# Changes to a minibinder for ribonuclease VapC from Spirochaetota

Target sequence: MTVNLPDVNVLIALSWCNHIHHTRARRWFADHKNESFATCPITESGFVRLSMNPNVVGEAVTFENALSALKIYMGLPNHRFWPADGDYISVVKDLPVVGYRQTTGAYLLGLAIKNRGRLVTFDRKIEELTHGRKDLKQHIFLIGAEQV

Starting binder sequence: MFFHYIIAIAKAGEEEGNIKAGGEAFWRLLEYYNKIDEDDESSRESIKKLFEELIEEIKRRRRRR

Predicted complex (target, then binder):
């Protein structure tokens, strides 16, 4: 079974109805209910951090409340925890990173590859990481990659 | 509103020692949101009613402990 690793922005979009991609995230998550999804310490801490940022979510959110929201996802029956137990250099070693905007995405992609899963994202620039390589593209799922 | 409903469900599940019931409530709420037009007032009212029922269900199940 493919295991999906939603990036931080996908988790934020799913959780916050004022996010521009909220509806897409809700539909994606429900459509893939029969697949497992993972969180790792990077996506977990990123979710908490952005949830507490009033410029991101539009209101003040306490650390306790952000943890409560995260606990819902981590308690779902299709949730898996992926330890981020590879050092950065080892995980990104063979990935063709060019821009500084790709550095966190590269680690998450590398983690998804190690776990035979997919990094799930809204960001088309993640496809730039692959430079057309099929062995990398199979590990990316781009939400909303149709028409526009 | 969705986030606030998620937080309330999570807290109810934790307080009642029933994280599984919280996850089930989350899925029911999520799937209902996907079926409705969020801009419609009757849909917003039905979401509130569903949320209240979900919270009550979580609290009722704790008595079985």
């Amino acid at each position: 079974m493919t295991v999906n690793l939603p990036d931080v922005n996908v988790l934020i979009a799913l959780s916050w109805c004022n996010h521009i991609h909220h509806t897409r995230a809700r539909r994606w998550f429900a459509d893939h209910k029969n697949e497992s999804f993972a969180t790792c310490p990077i996506t977990e801490s990123g979710f908490v951090r952005l949830s507490m940022n009033p410029n991101v979510v539009g209101e003040a959110v306490t650390f306790e409340n952000a943890l409560s929201a995260l606990k819902i996802y981590m308690g779902l029956p299709n949730h898996r925890f992926w330890p981020a137990d590879g050092d950065y250099i080892s995980v990104v070693k063979d990935l063709p990173v060019v821009g500084y905007r790709q550095t966190t995405g590269a680690y998450l992609l590398g983690l998804a590859i190690k776990n035979r899963g997919r990094l799930v994202t809204f960001d088309r620039k993640i496809e730039e990481l692959t430079h057309g390589r099929k062995d990398l593209k199979q590990h990316i799922f781009l939400i909303g990659a149709e028409q526009v | 509103m969705f986030f606030h409903y998620i937080i309330a469900i999570a807290k109810a599940g934790e307080e009642e020692g029933n994280i599984k019931a919280g996850g089930e409530a989350f899925w029911r709420l999520l799937e209902y949101y996907n079926k409705i037009d969020e801009d419609d007032e009757s849909s917003r009212e039905s979401i509130k009613k569903l949320f209240e029922e979900l919270i009550e269900e979580i609290k009722r199940r704790r008595r079985r402990r």

All structures and outcomes described here were predicted by computation, and none was measured in an experiment.

## Trial 1: I6L/E14Q

I6L/E14Q, both in the binder's first helix, was predicted to be strongly deleterious relative to the starting design. Ile6 had rested against the target's Ala69 and Ile72, whereas leucine kept Ile72 and traded Ala69 for Ser15. Gln14 made a hydrogen bond to target Lys71 where Glu14 had formed a salt bridge. Either the altered nonpolar fit or the lost charge pairing could have been responsible.

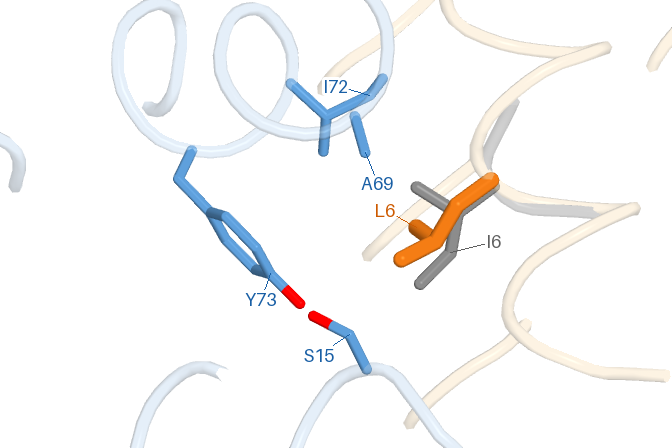
I6L beside target Ser15, Ala69, Ile72 and Tyr73, with the old side chain in gray, the new one in orange and the target's residues in blue. Here and below, any dashes link polar atoms that lie close in one sampled model; the description keeps to bonds found in a majority of the models.

## Trial 2: I6L/I9A

Pairing I6L with I9A was predicted to be strongly deleterious, and the starting design remained the running best. The variant could not be placed reliably on the target. Binder Ile9 had only grazed target Ile72, which Ile6 also contacted, so changing both may have weakened the nonpolar cover over that residue.

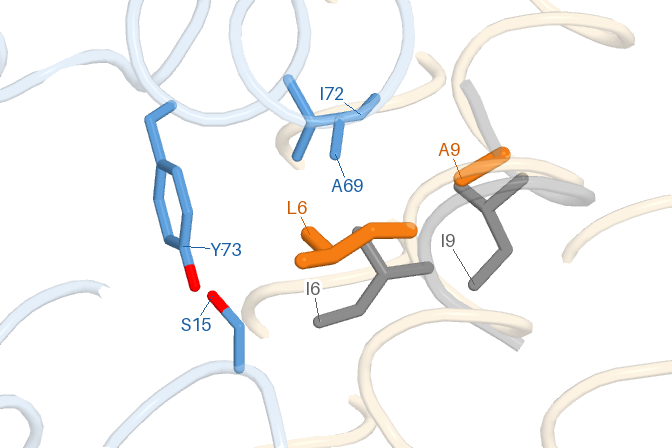
I6L/I9A near target Ser15, Ala69, Ile72 and Tyr73.

## Trial 3: F2W/L30R

The prediction for F2W/L30R was strongly deleterious, with no dependable binding mode. Phe2, in the binder's first helix, had lain against target Ser15 and His22, and Leu30, in the second, against target Arg26 and Ala30. Tryptophan may have been too bulky, or arginine may have been repelled by Arg26.

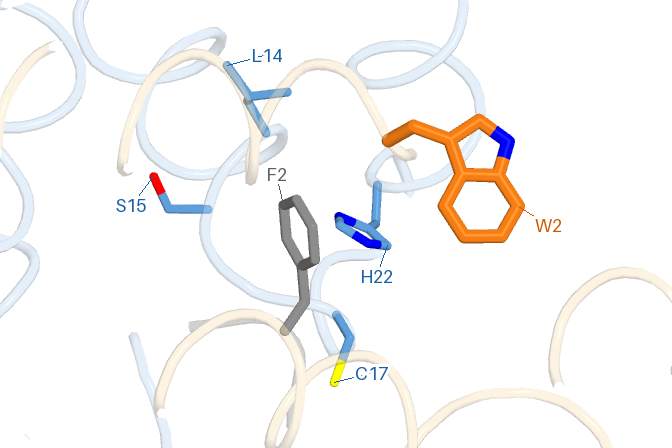
F2W, laid onto the earlier design's pose, with target Leu14, Ser15, Cys17 and His22.

## Trial 4: G22A/Y33M

G22A/Y33M, both in the second helix, was predicted to be beneficial and became the running best. Like Tyr33, Met33 leaned on target Arg26, but it added a hydrogen bond involving the backbone. Binder Ala22, like the glycine, only brushed target Ile72. Elsewhere, binder Ile6 reached target Ser15, and binder Asp37 formed salt bridges with target Arg26 and Arg27 as Glu38 lost its own with Arg26.

Alanine favors a helix more than glycine does, and flexible methionine may have fitted better along the arginine. Neither change was tested alone, so the gain belonged to the pair.

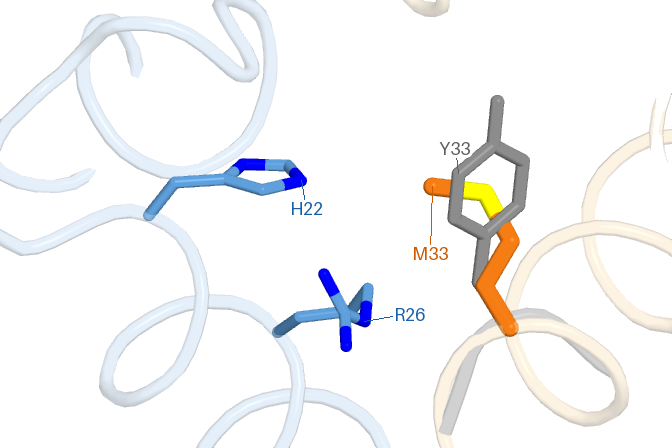
Y33M beside target His22 and Arg26.

## Trial 5: I6M/L30M

Against the new running best, I6M/L30M was predicted to be deleterious. Met6 kept the isoleucine's partners and added target Tyr73, while Met30 kept target Arg26 and exchanged Ala30 for Leu14 and Phe29. However, binder Phe3 lost its backbone hydrogen bond to target Ser15, and binder Phe26 lost contact with target Phe29. The longer side chains may have reached new partners at the cost of unsettling their neighbors.

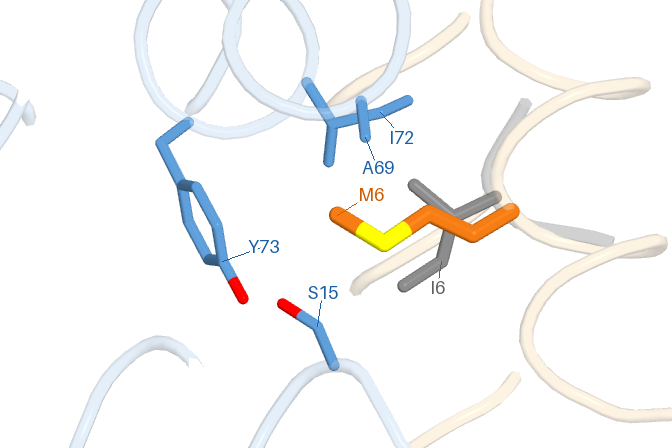
I6M among target Ser15, Ala69, Ile72 and Tyr73.

## Trial 6: N34W/D37Y

N34W/D37Y was predicted to be strongly deleterious, leaving the binder's placement uncertain. Asn34, in the second helix, had hydrogen-bonded to target Arg26, including its backbone, and Asp37, in the following loop, had paired with target Arg26 and Arg27. Large aromatic groups probably could not reproduce these polar interactions.

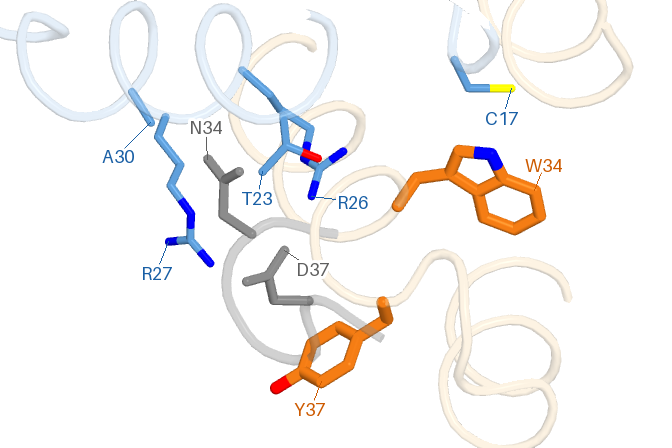
N34W/D37Y, laid onto the earlier design's pose, with target Cys17, Thr23, Arg26, Arg27 and Ala30.

## Trial 7: I6E/N34K

The combination I6E/N34K was predicted to be strongly deleterious and gave no trustworthy complex. Glu6 put a charge where isoleucine had met the target's nonpolar Ala69 and Ile72. Lys34 replaced a hydrogen-bonding amide with a positive charge near target Arg26 and Arg27. Either mismatch could plausibly have disrupted the interface.

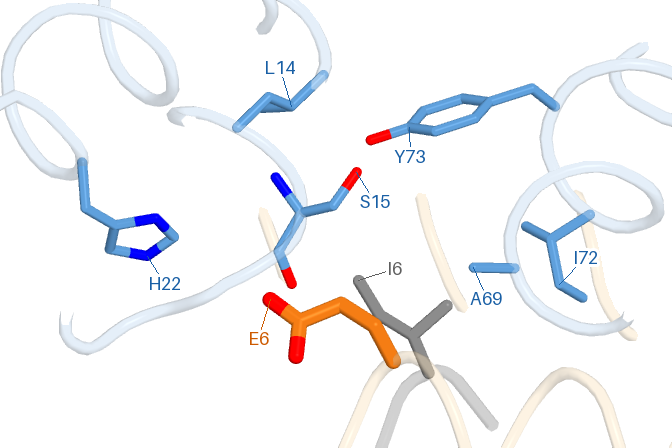
I6E with target Leu14, Ser15, His22, Ala69, Ile72 and Tyr73.

## Trial 8: E31D

E31D was predicted to be neutral and was not carried forward. The shorter acid in the second helix preserved the salt bridge to Lys33, in a target loop. Binder Asp37 lost its salt bridges to target Arg26 and Arg27, while Glu38 regained one with Arg26, suggesting that these loop pairings were interchangeable.

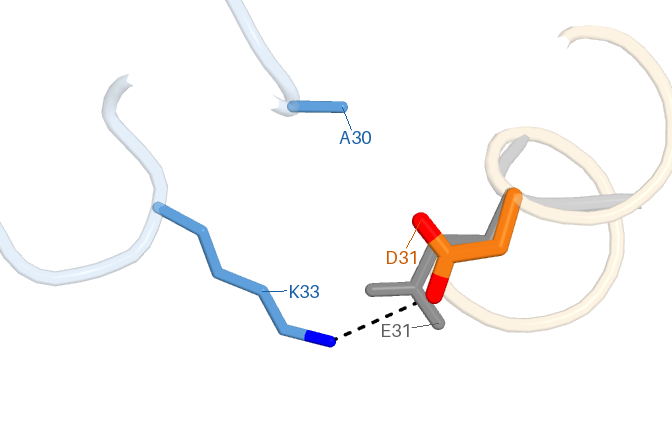
E31D beside target Ala30 and Lys33.

## Trial 9: F26L/L30N

A strongly deleterious effect was predicted for F26L/L30N, which had no reliable position on the target. Binder Phe26 had nestled among target Phe29, Ile72, Tyr73 and Leu76, with binder Leu30 one helical turn away. Shrinking the first and making the second polar probably eroded this hydrophobic cluster, though their separate costs were unknown.

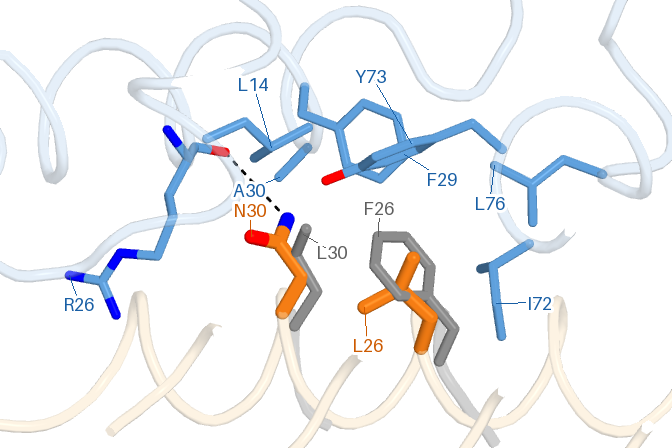
F26L/L30N among target Leu14, Arg26, Phe29, Ala30, Ile72, Tyr73 and Leu76.

## Trial 10: K11T/A22L

K11T/A22L was predicted to be strongly deleterious, and no convincing complex emerged. Lys11, in the first helix, had hydrogen-bonded to target Asn65 and lain against Ser68, partners that threonine may have been too short to reach. Alternatively, leucine may have crowded binder position 22, where only the small glycine and alanine had sat.

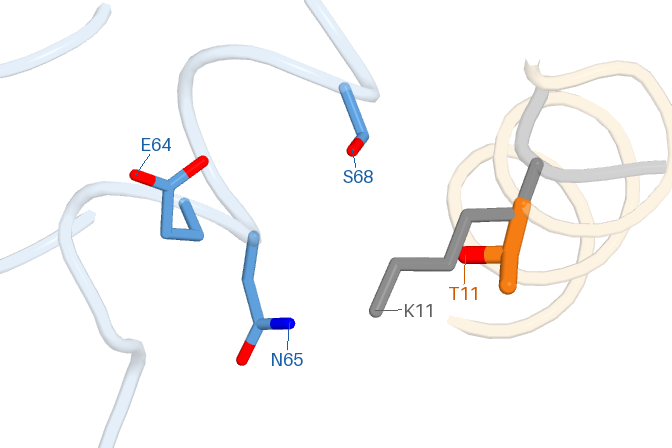
K11T near target Glu64, Asn65 and Ser68.

## Trial 11: F3Y/M33H

Together, F3Y/M33H were predicted to be strongly deleterious. Binder Phe3 had fitted among target Ser15, Trp16, Val61 and Ala69. Tyr3 kept the backbone hydrogen bond to Ser15 but retained packing only with Trp16, suggesting that its hydroxyl suited this largely nonpolar site poorly. Binder His33 still touched target Arg26 but lacked methionine's backbone hydrogen bond, which may also have contributed.

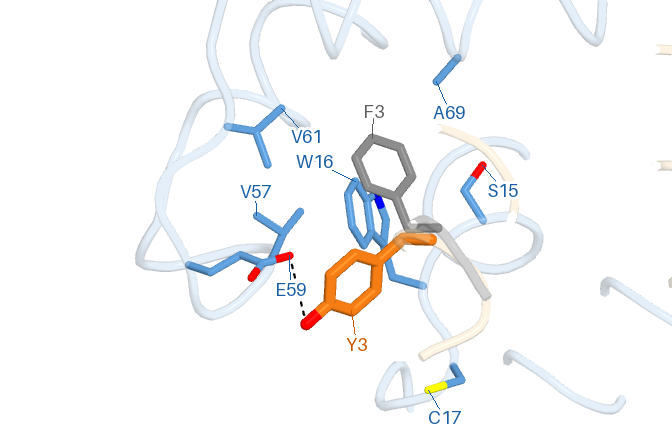
F3Y with target Ser15, Trp16, Cys17, Val57, Glu59, Val61 and Ala69.

## Trial 12: L30K

On its own, L30K was predicted to be strongly deleterious, with no credible binding mode. Binder Leu30 had lain against target Arg26 and Ala30. Lysine probably brought an unfavorable positive charge into this contact, an interpretation consistent with the earlier variants carrying arginine or polar asparagine here. The milder loss with methionine suggested that shape might matter too.

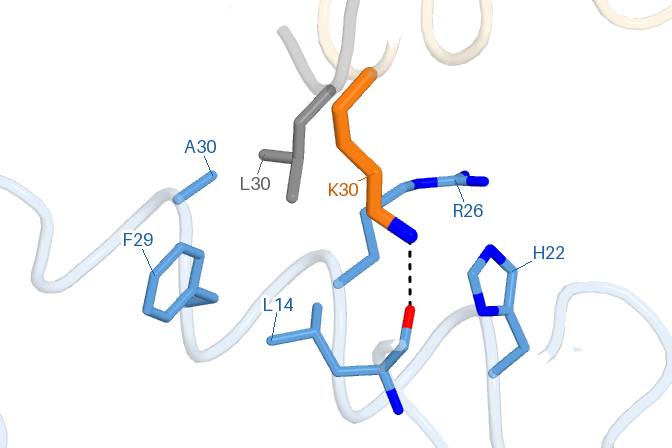
L30K near target Leu14, His22, Arg26, Phe29 and Ala30.

## Trial 13: F3Y/N34A

F3Y/N34A was predicted to be deleterious. Binder Tyr3 again rested only on target Trp16, and this time also lost the backbone hydrogen bond to Ser15. Binder Ala34 touched target Arg26 but gave up asparagine's hydrogen bonds and its contact with Arg27. With both helices affected, the loss could not be assigned to one change.

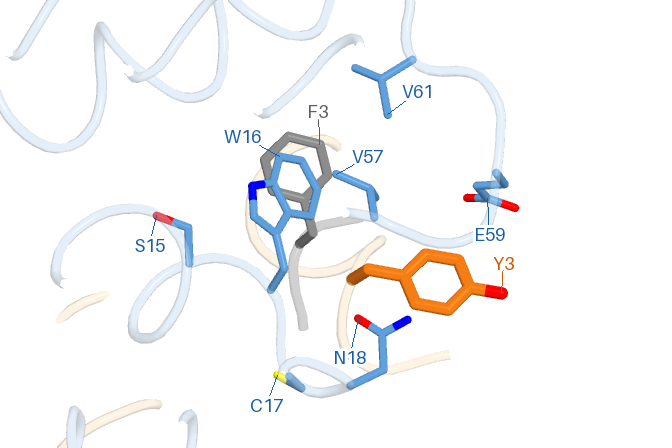
F3Y with target Ser15, Trp16, Cys17, Asn18, Val57, Glu59 and Val61.

## Trial 14: H4Y

The single change H4Y was predicted to be deleterious. In the first helix, histidine and tyrosine both lay against Glu59, in a target loop, and hydrogen-bonded to it. The contacts did not explain the difference.

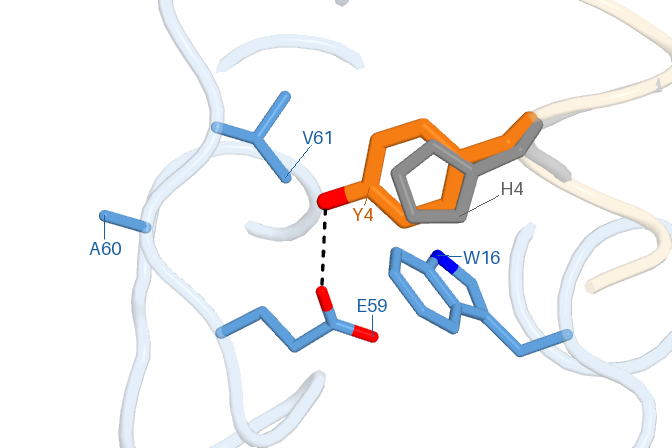
H4Y beside target Trp16, Glu59, Ala60 and Val61.

## Trial 15: I7V

I7V was predicted to be beneficial and joined G22A/Y33M in the running best. Val7, in the first helix, rested against target Asn65 just as isoleucine had. The smaller side chain may have sat more comfortably beside this polar residue, but the unchanged contacts offered no clear reason.

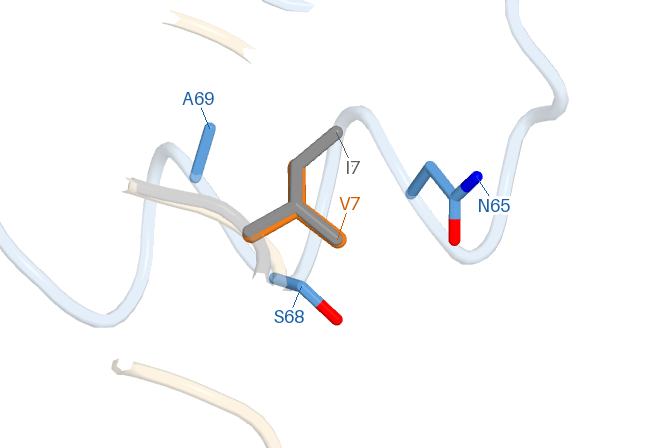
I7V beside target Asn65, Ser68 and Ala69.

## Trial 16: M1N

At the binder's amino terminus, M1N was predicted to be neutral and was not kept. Methionine had only skimmed target Trp16 and Glu59, whereas asparagine settled against Trp16. That closer contact at a probably flexible chain end brought no evident advantage.

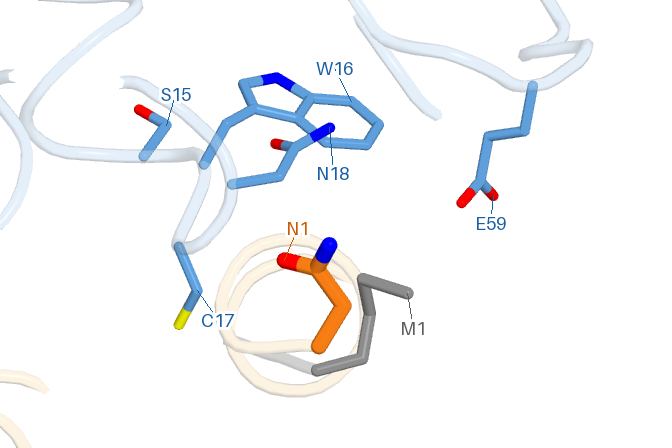
M1N near target Ser15, Trp16, Cys17, Asn18 and Glu59.

## Trial 17: I19M/D39N

A neutral result was predicted for I19M/D39N, leaving the running best unchanged. Ile19, in the second helix, had made slight contact with target Gly75, while Met19 lay against target Lys71. Binder loop position 39 had no persistent partner as either aspartate or asparagine. Both positions appeared peripheral.

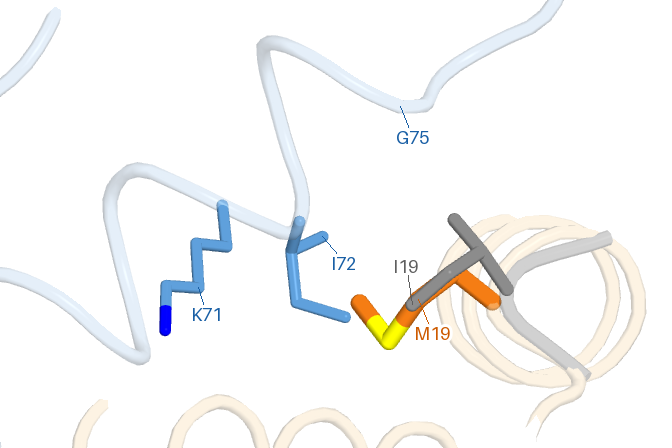
I19M near target Lys71, Ile72 and Gly75.

## Trial 18: M33Q/E38D

M33Q/E38D was predicted to be deleterious. Binder Gln33 stayed against target Arg26 but lost the backbone hydrogen bond, as histidine had. Neither acid at binder position 38 held a lasting target contact. This pointed toward position 33, although an indirect effect of the loop change could not be excluded.

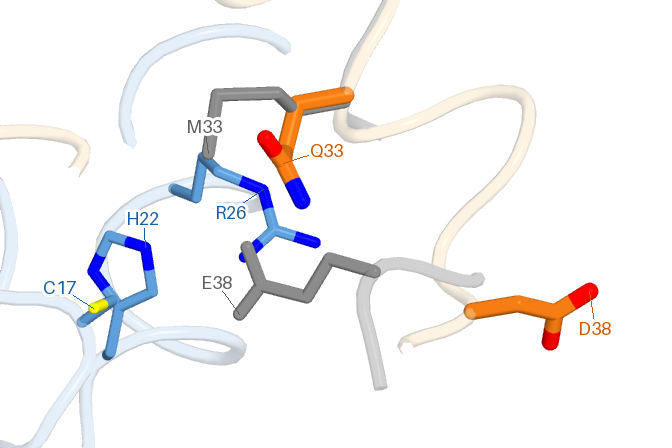
M33Q/E38D with target Cys17, His22 and Arg26.

## Trial 19: N34D

N34D was predicted to be deleterious and was not kept. Binder Asp34 formed a salt bridge with target Arg26 in place of asparagine's hydrogen bonds and its packing against Arg26 and Arg27. Binder Met33 also lost its backbone hydrogen bond, and binder Leu30 its contact with target Ala30. Asparagine can both donate and accept hydrogen bonds, so its amide may have set a local geometry that charge attraction could not replace.

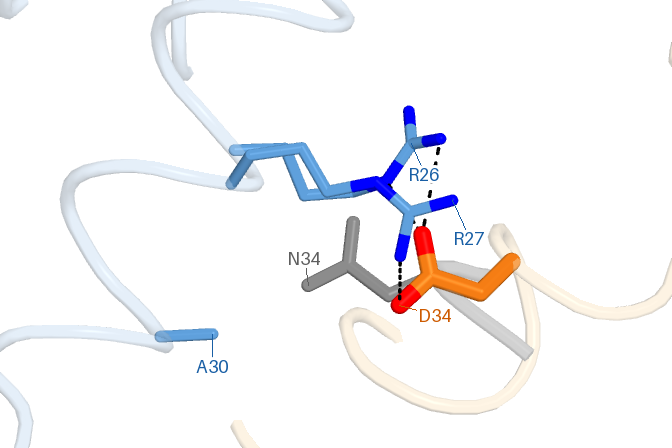
N34D beside target Arg26, Arg27 and Ala30.

## The final design

The best design overall carried I7V/G22A/Y33M. It was predicted to be far better than the starting design, and its interface was modelled with confidence.

Final binder sequence: MFFHYIVAIAKAGEEEGNIKAAGEAFWRLLEYMNKIDEDDESSRESIKKLFEELIEEIKRRRRRR

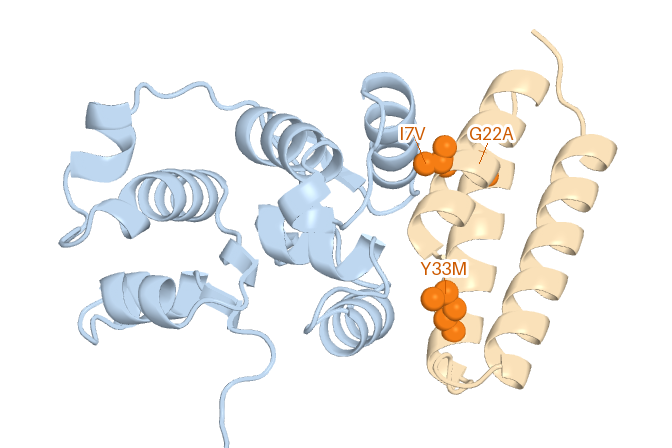
The whole final complex, with the target in pale blue, the binder in pale orange and the side chains that differ from the start as orange spheres.

## What the predictions favor against this target

The predictions favored a hydrophobic center built from both binder helices. In the first, Phe2 met target Ser15, Cys17 and His22, Phe3 met Ser15, Trp16, Val61 and Ala69, and Ile6, Ile9 and Ala10 covered Ile72. In the second, Phe26, Trp27 and Leu30 gathered around target Phe29. Variants replacing binder Phe2, Phe3, Ile6, Phe26 or Leu30 all fared worse, although only Leu30 was changed alone.

Around this center, the favored binder residues were histidine at 4 for target Glu59, valine at 7 and lysine at 11 for Asn65, glutamate at 14 for Lys71, and either acid at 31 for Lys33. Alanine at 22 and methionine at 33 were favored as a pair, with Met33 and Asn34 engaging target Arg26. Binder positions 1, 19 and 39 tolerated the changes tried.

The predictions argued against charged or polar side chains in the hydrophobic center, particularly a positive charge at binder position 30, against tyrosine at 3 or 4, and against replacing Asn34, even with an acid. New contacts or a new salt bridge did not by themselves make a design better.